A site made mostly of loops poses an awkward chemical problem: a binder has to cover exposed nonpolar side chains while satisfying the backbone groups and acidic residues around them. The target here is a bacterial nucleotidyltransferase domain-containing protein, and the binder is a helical minibinder of 78 residues. All structures and binding effects described come from computed models, not measurements.

Target sequence: MFGLKEEDIEAIQQIFSKNEKIEEVILYGSRAKGNYKTSSDIDLTIVTDELTLQELQKIEGEIDDLLLPYQLDLSIFKQISNPDLIDHIKRVGVPFYRKDKISY

Starting binder: QRELRLSEADLDRVEAHIEVASERHGDFLPGITAENVKEFVRKNGVRELLERLLLAIKEKGSKPAAKIYKYVRKKANQ

The binder's helix 1 runs past target E7 and D8, the L67–P69 loop, the T38–D41 loop and Q71. Helix 4 meets target L67 and L68. Each step alters the running best, initially the starting binder.

The first step combines R13L, A16I, K67Q and K74E. Binder R13 forms salt bridges with target E7 and D8 and rests on P69, while binder K67 lies against target L67 and hydrogen-bonds to the L68 backbone. Binder A16 and K74 only graze the target. Here's what the set does: it sharply lowers predicted affinity. No reliable pose emerges, so lost polar contacts are only a possible cause.

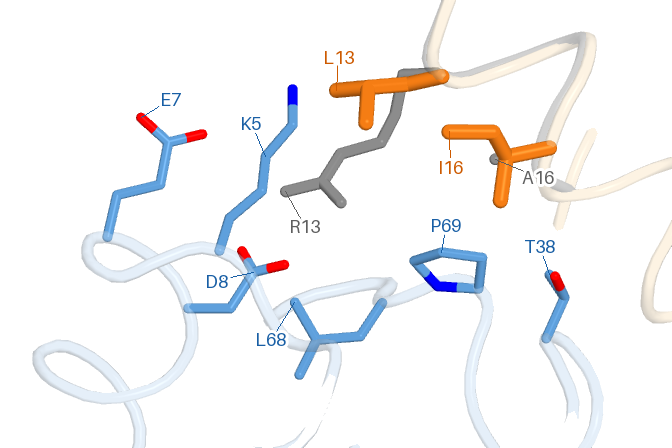
R13L and A16I, overlaid on the earlier pose near target E7, D8 and P69, with old side chains gray, new ones orange and target residues blue. Throughout, dashed lines are the polar contacts of just the one model drawn; the text follows the consensus of the predictions, so the two can differ.

H17Y replaces a histidine that hydrogen-bonds to the backbone of target L67 and touches L68 and P69. Within the binder, this change greatly decreases predicted affinity. The model cannot place the variant with confidence; tyrosine may be too long to keep that bond.

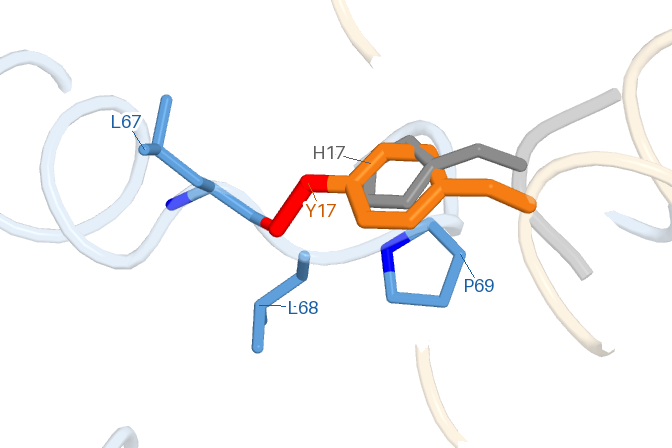
H17Y beside target L67, L68 and P69.

Next come R13D, A16H, I18L and V37A. Binder R13 pairs with the target's acids, A16 brushes target P69, and I18 and V37 make no lasting contact. Looking at this set, the predicted verdict is unfavorable. The pose is uncertain. Aspartate could repel target E7 and D8, though its effect is not isolated.

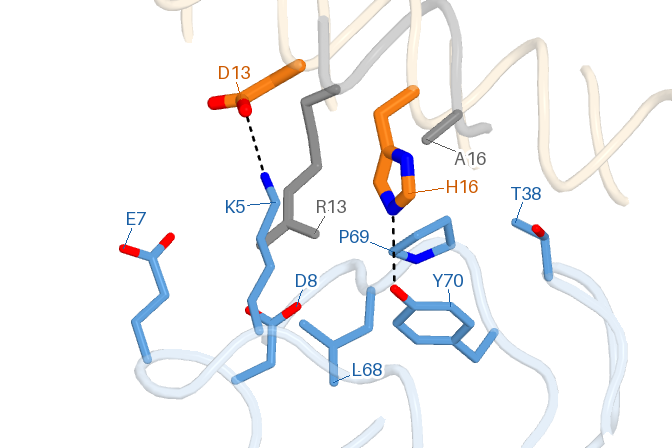
R13D and A16H near target E7, D8 and P69.

K67Y exchanges the helix 4 lysine that contacts target L67 and the L68 backbone. As modelled, it is a loss for binding. Without a dependable pose, the contacts offer no explanation.

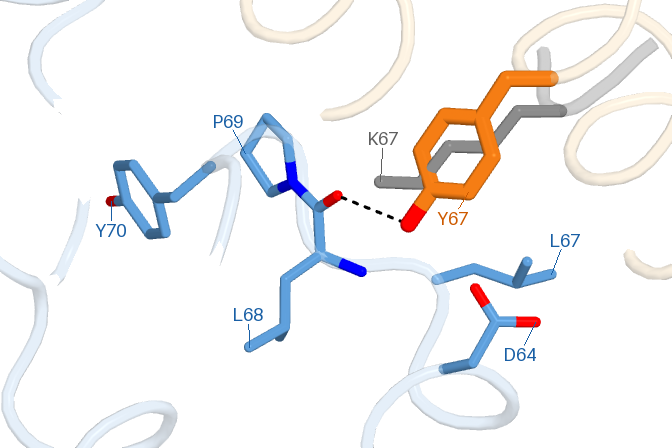
K67Y beside target D64 and L67–Y70.

R24H shortens a residue that hydrogen-bonds to the backbone of target S39, forms a salt bridge with D41 and touches Q71. For this variant, predicted affinity stays about level, and the running best stands. Histidine keeps the S39 and Q71 contacts, suggesting that the D41 bridge is dispensable. Binder R13 also loses target E7, and binder E23 its hydrogen bonds to target S39.

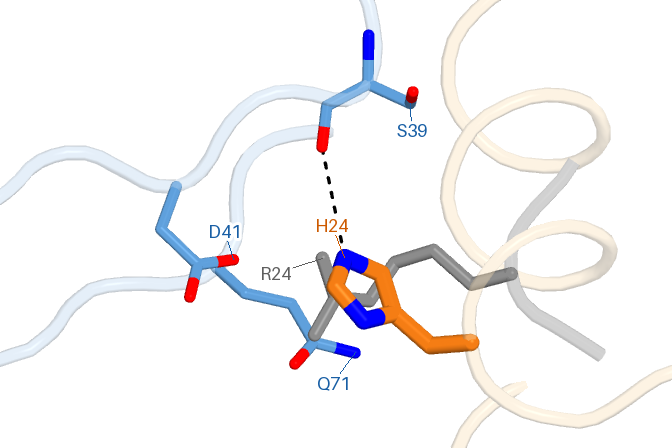
R24H with target S39, D41 and Q71.

V20I enlarges a valine nestled against target T38, S39 and P69. With this substitution the complex is expected to form more readily, and the variant becomes the running best. Isoleucine keeps those neighbours and reaches target Y70, although binder E19 slips off T38. The extra carbon probably fills space between the loops.

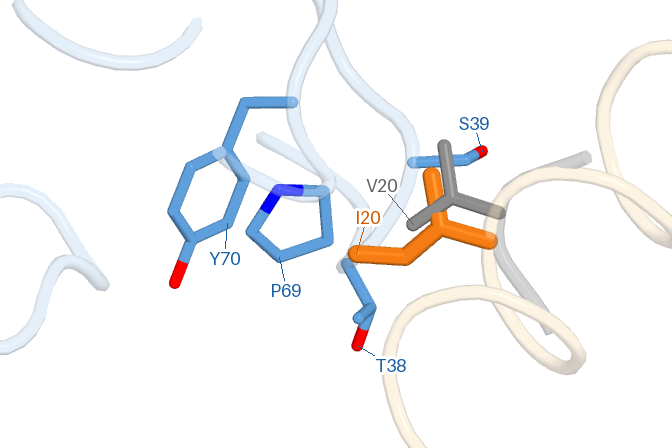
V20I among target T38, S39, P69 and Y70.

R24E reverses the charge of the arginine that engages target S39, D41 and Q71. The substitution lowers predicted affinity. Glutamate merely grazes Q71, and binder H17 loses touch with target L68. Unlike histidine, it cannot donate a hydrogen bond to the S39 backbone, and it brings negative charge toward D41, which likely explains the difference.

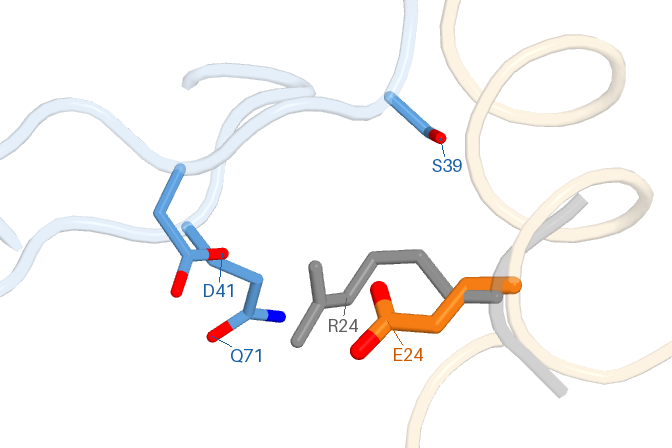
R24E with target S39, D41 and Q71.

A16L extends an alanine that scarcely reaches target P69. The change greatly increases predicted affinity and is carried forward with V20I. Leucine now sits against the proline ring, while binder H17 gives up target L68. Shielding that nonpolar ring from water is the likely benefit.

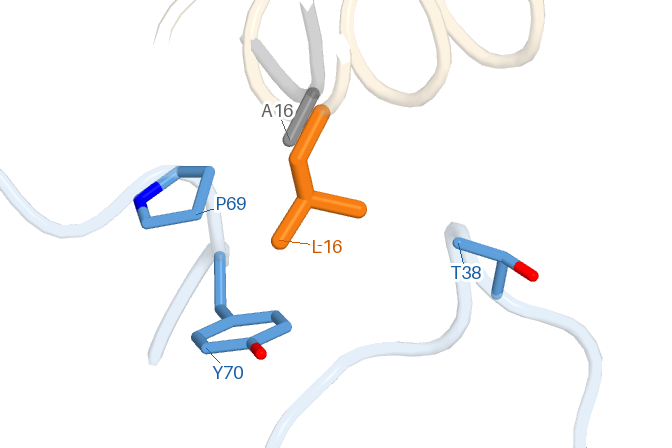
A16L near target T38, P69 and Y70.

L16R, H17Y, I20Y and K70R arrive together. The first three original residues all touch target P69, with binder H17 also bonding to the target L67 backbone; binder K70 leans on target L67. The predicted verdict is strongly unfavorable. The pose shifts, and binder R16 pairs with target D8 but approaches the like-charged K5. Binder R70 pairs with target D64 and D65, while binder R13 leaves D8 and P69. The new salt bridges apparently cannot offset the disturbed fit, including the missing hydrogen bond at position 17.

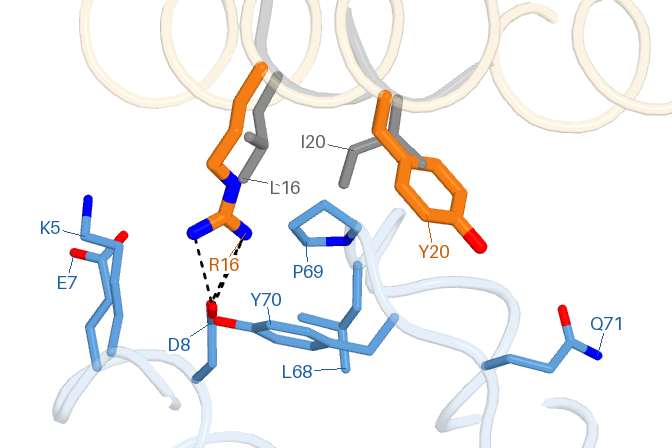
L16R and I20Y near target K5, D8, P69 and Y70, with the old binder overlaid on the new pose.

E23Y replaces a glutamate that hydrogen-bonds to both the side chain and backbone of target S39. In the model, this is a loss for binding. Tyrosine still touches S39 but makes neither bond. The cost could lie in those bonds or in the ring's bulk.

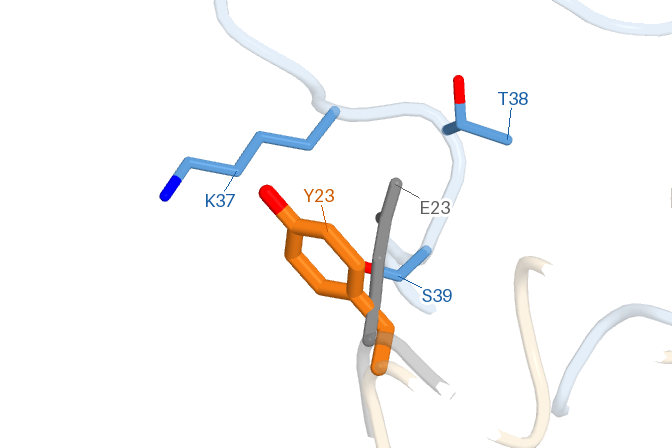
E23Y beside target K37, T38 and S39.

The next step brings L16I, E19K, I20V and R73L. Binder L16 and I20 cover target P69, E19 skims target T38, and R73 has no stable partner. Predicted affinity falls relative to the running best. Binder I16 and V20 both touch target P69 and Y70, and binder K19 meets T38, so the contacts do not explain the drop. Undoing V20I may contribute.

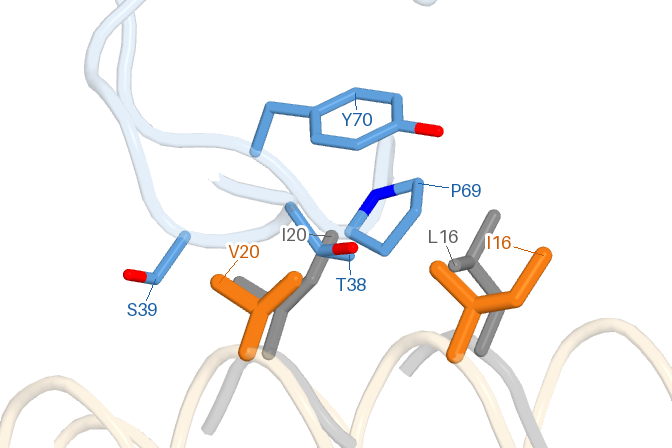
I20V and L16I with target T38, S39, P69 and Y70.

H17W swaps the histidine bonded to the target L67 backbone for tryptophan. The complex is expected to form far less readily. The indole spreads over target L67, L68 and P69 without that bond, and binder K67 loses its hold on target L67 and L68. Binder R13 regains target E7, but the larger ring seems to displace more valuable contacts.

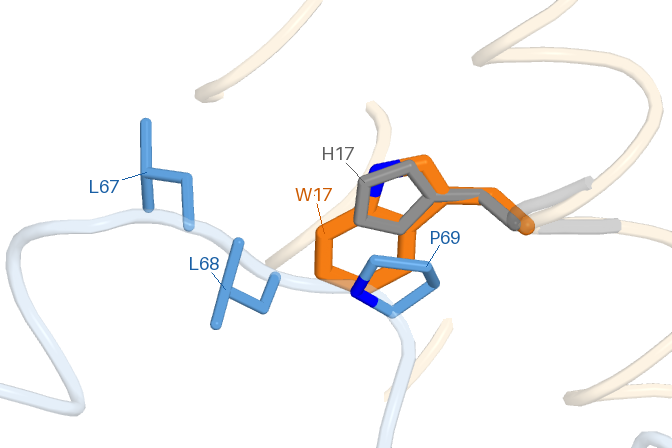
H17W against target L67, L68 and P69.

E23A trims the glutamate bonded to target S39. This leaves predicted affinity essentially unchanged and is not kept. Alanine hardly reaches S39, so those hydrogen bonds appear to add little, and tyrosine's trouble more likely came from its size.

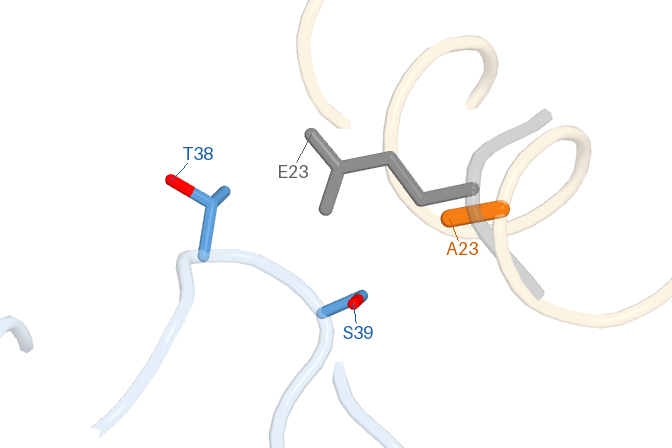
E23A beside target T38 and S39.

R13H, L16I, K67Q and Y71F are tried together. Binder R13 pairs with target D8, L16 covers target P69, K67 bonds to the target L68 and Y70 backbone, and Y71 rests on target L67. The set greatly decreases predicted affinity. Binder H13 hydrogen-bonds to D8 without a salt bridge, and Q67 only brushes target L68, while binder I16 and F71 keep their predecessors' partners. Weakened polar anchoring is plausible, but no one substitution can be blamed.

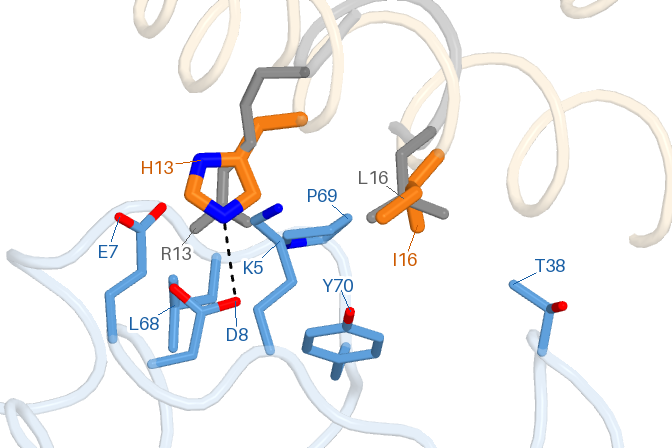
R13H and L16I near target D8, P69 and Y70.

Another step combines R24H, H25Y, L55R and A66E. Of the original residues, only binder R24 holds the target, at S39, D41 and Q71. The predicted verdict is favorable, and all four enter the running best. Binder H24 keeps the S39 backbone bond and Q71 contact, Y25 grazes target Q71, and R55 and E66 make no persistent contact. Binder E23 loses a hydrogen bond to S39. The contacts leave the gain unexplained, and R24H alone was neutral earlier.

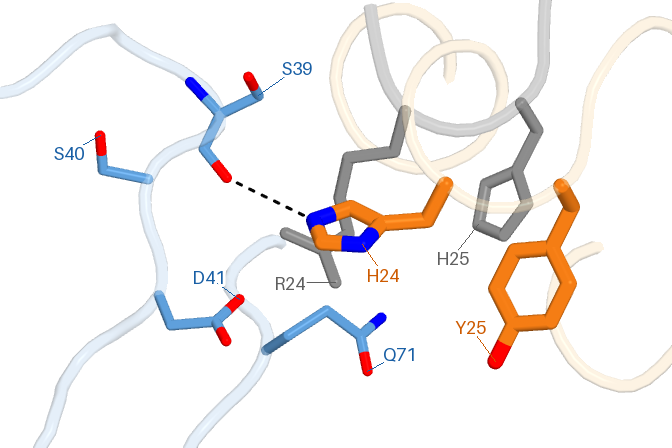
R24H and H25Y near target S39, D41 and Q71.

H17L puts a nonpolar side chain where histidine meets target P69 and the L67 backbone. By prediction, it is a loss for binding. Leucine retains P69 but cannot make the hydrogen bond. Since it is close to histidine in size, that bond probably matters in its own right.

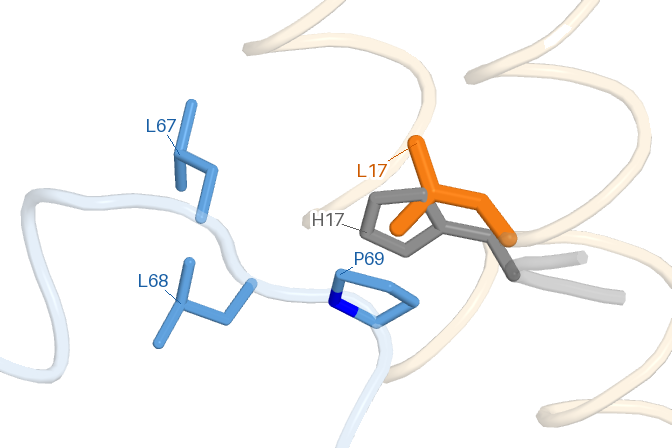
H17L beside target L67, L68 and P69.

R13H, L16M, K67M and Y71E follow, replacing binder residues that contact target D8, P69 and the L67–Y70 stretch. Predicted affinity falls steeply. No trustworthy pose results, so changing the anchors on both helices at once is only a suspected cause.

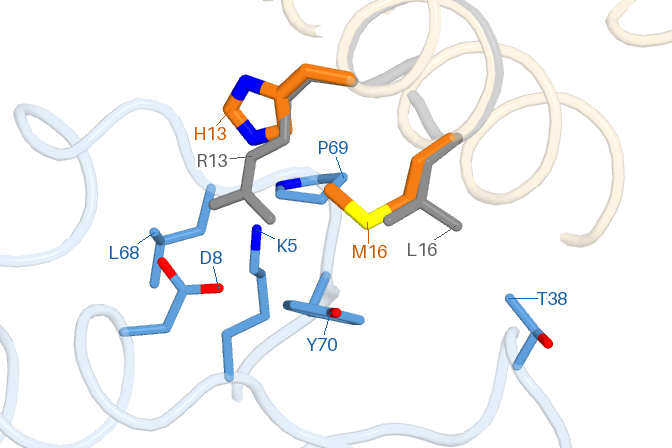
R13H and L16M, overlaid on the earlier pose near target D8, P69 and Y70.

K67Y returns in the current background, where the lysine touches target L67 and bonds to the backbone of target L68 and Y70. The complex is expected to form less readily. Tyrosine lies against target L67 and L68 and keeps the L68 bond, but loses the one to Y70. Lysine's flexible, charged tip probably suits this backbone better.

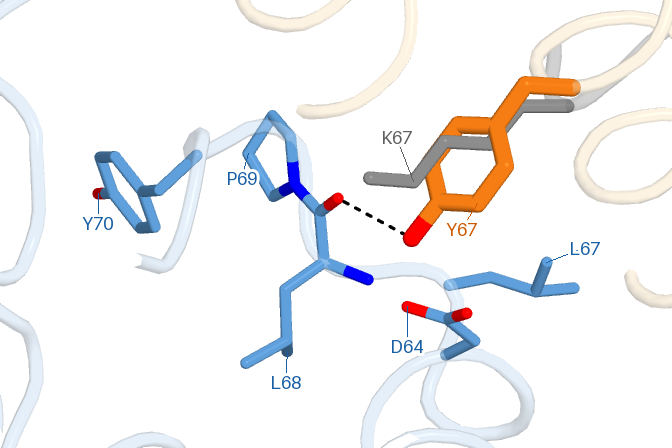
K67Y with target D64 and L67–Y70.

H17W is also revisited, again replacing the histidine at the target L67 backbone. It sharply lowers predicted affinity. Tryptophan covers target L67, L68 and P69 without the hydrogen bond, and binder K67 leaves target L67 and L68 for a salt bridge with D64. The repeated displacement suggests crowding.

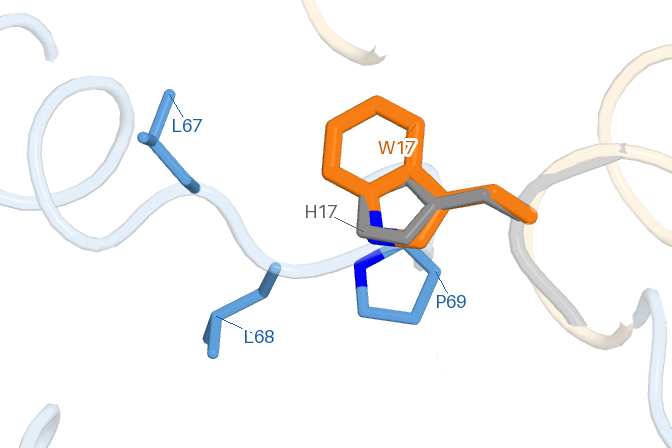
H17W with target L67, L68 and P69.

The best design overall carries A16L, V20I, R24H, H25Y, L55R and A66E. It is predicted to bind far better than the start, with a confidently modelled interface.

Final binder: QRELRLSEADLDRVELHIEIASEHYGDFLPGITAENVKEFVRKNGVRELLERLLRAIKEKGSKPAEKIYKYVRKKANQ

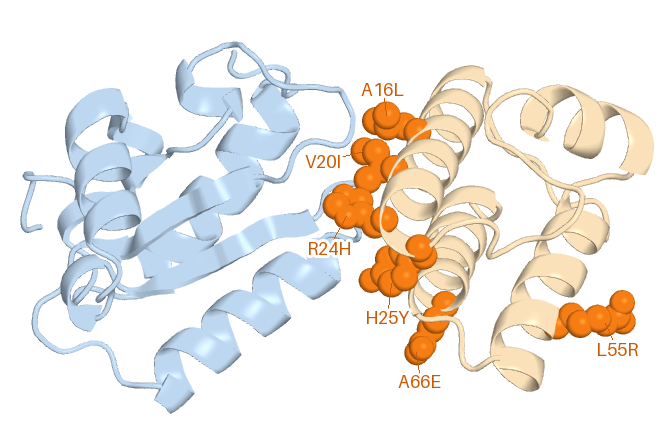
The whole final complex, with the target pale blue, the binder pale orange and side chains that differ from the start as orange spheres.

For this target, the predictions favor aliphatic cover over P69, supplied by binder L16 and I20, flanked by hydrogen bonds to loop backbone. Binder position 17 favors histidine for target L67 over leucine or larger rings. Position 67 favors lysine over tyrosine, with binder K70 and Y71 also resting on target L67. Position 24 accepts arginine or histidine as a donor to target S39, but disfavors glutamate. Arginine at position 13, facing target D8, looks worth keeping, though it was never changed alone. Position 23 tolerates alanine, while a bulky ring there is best avoided.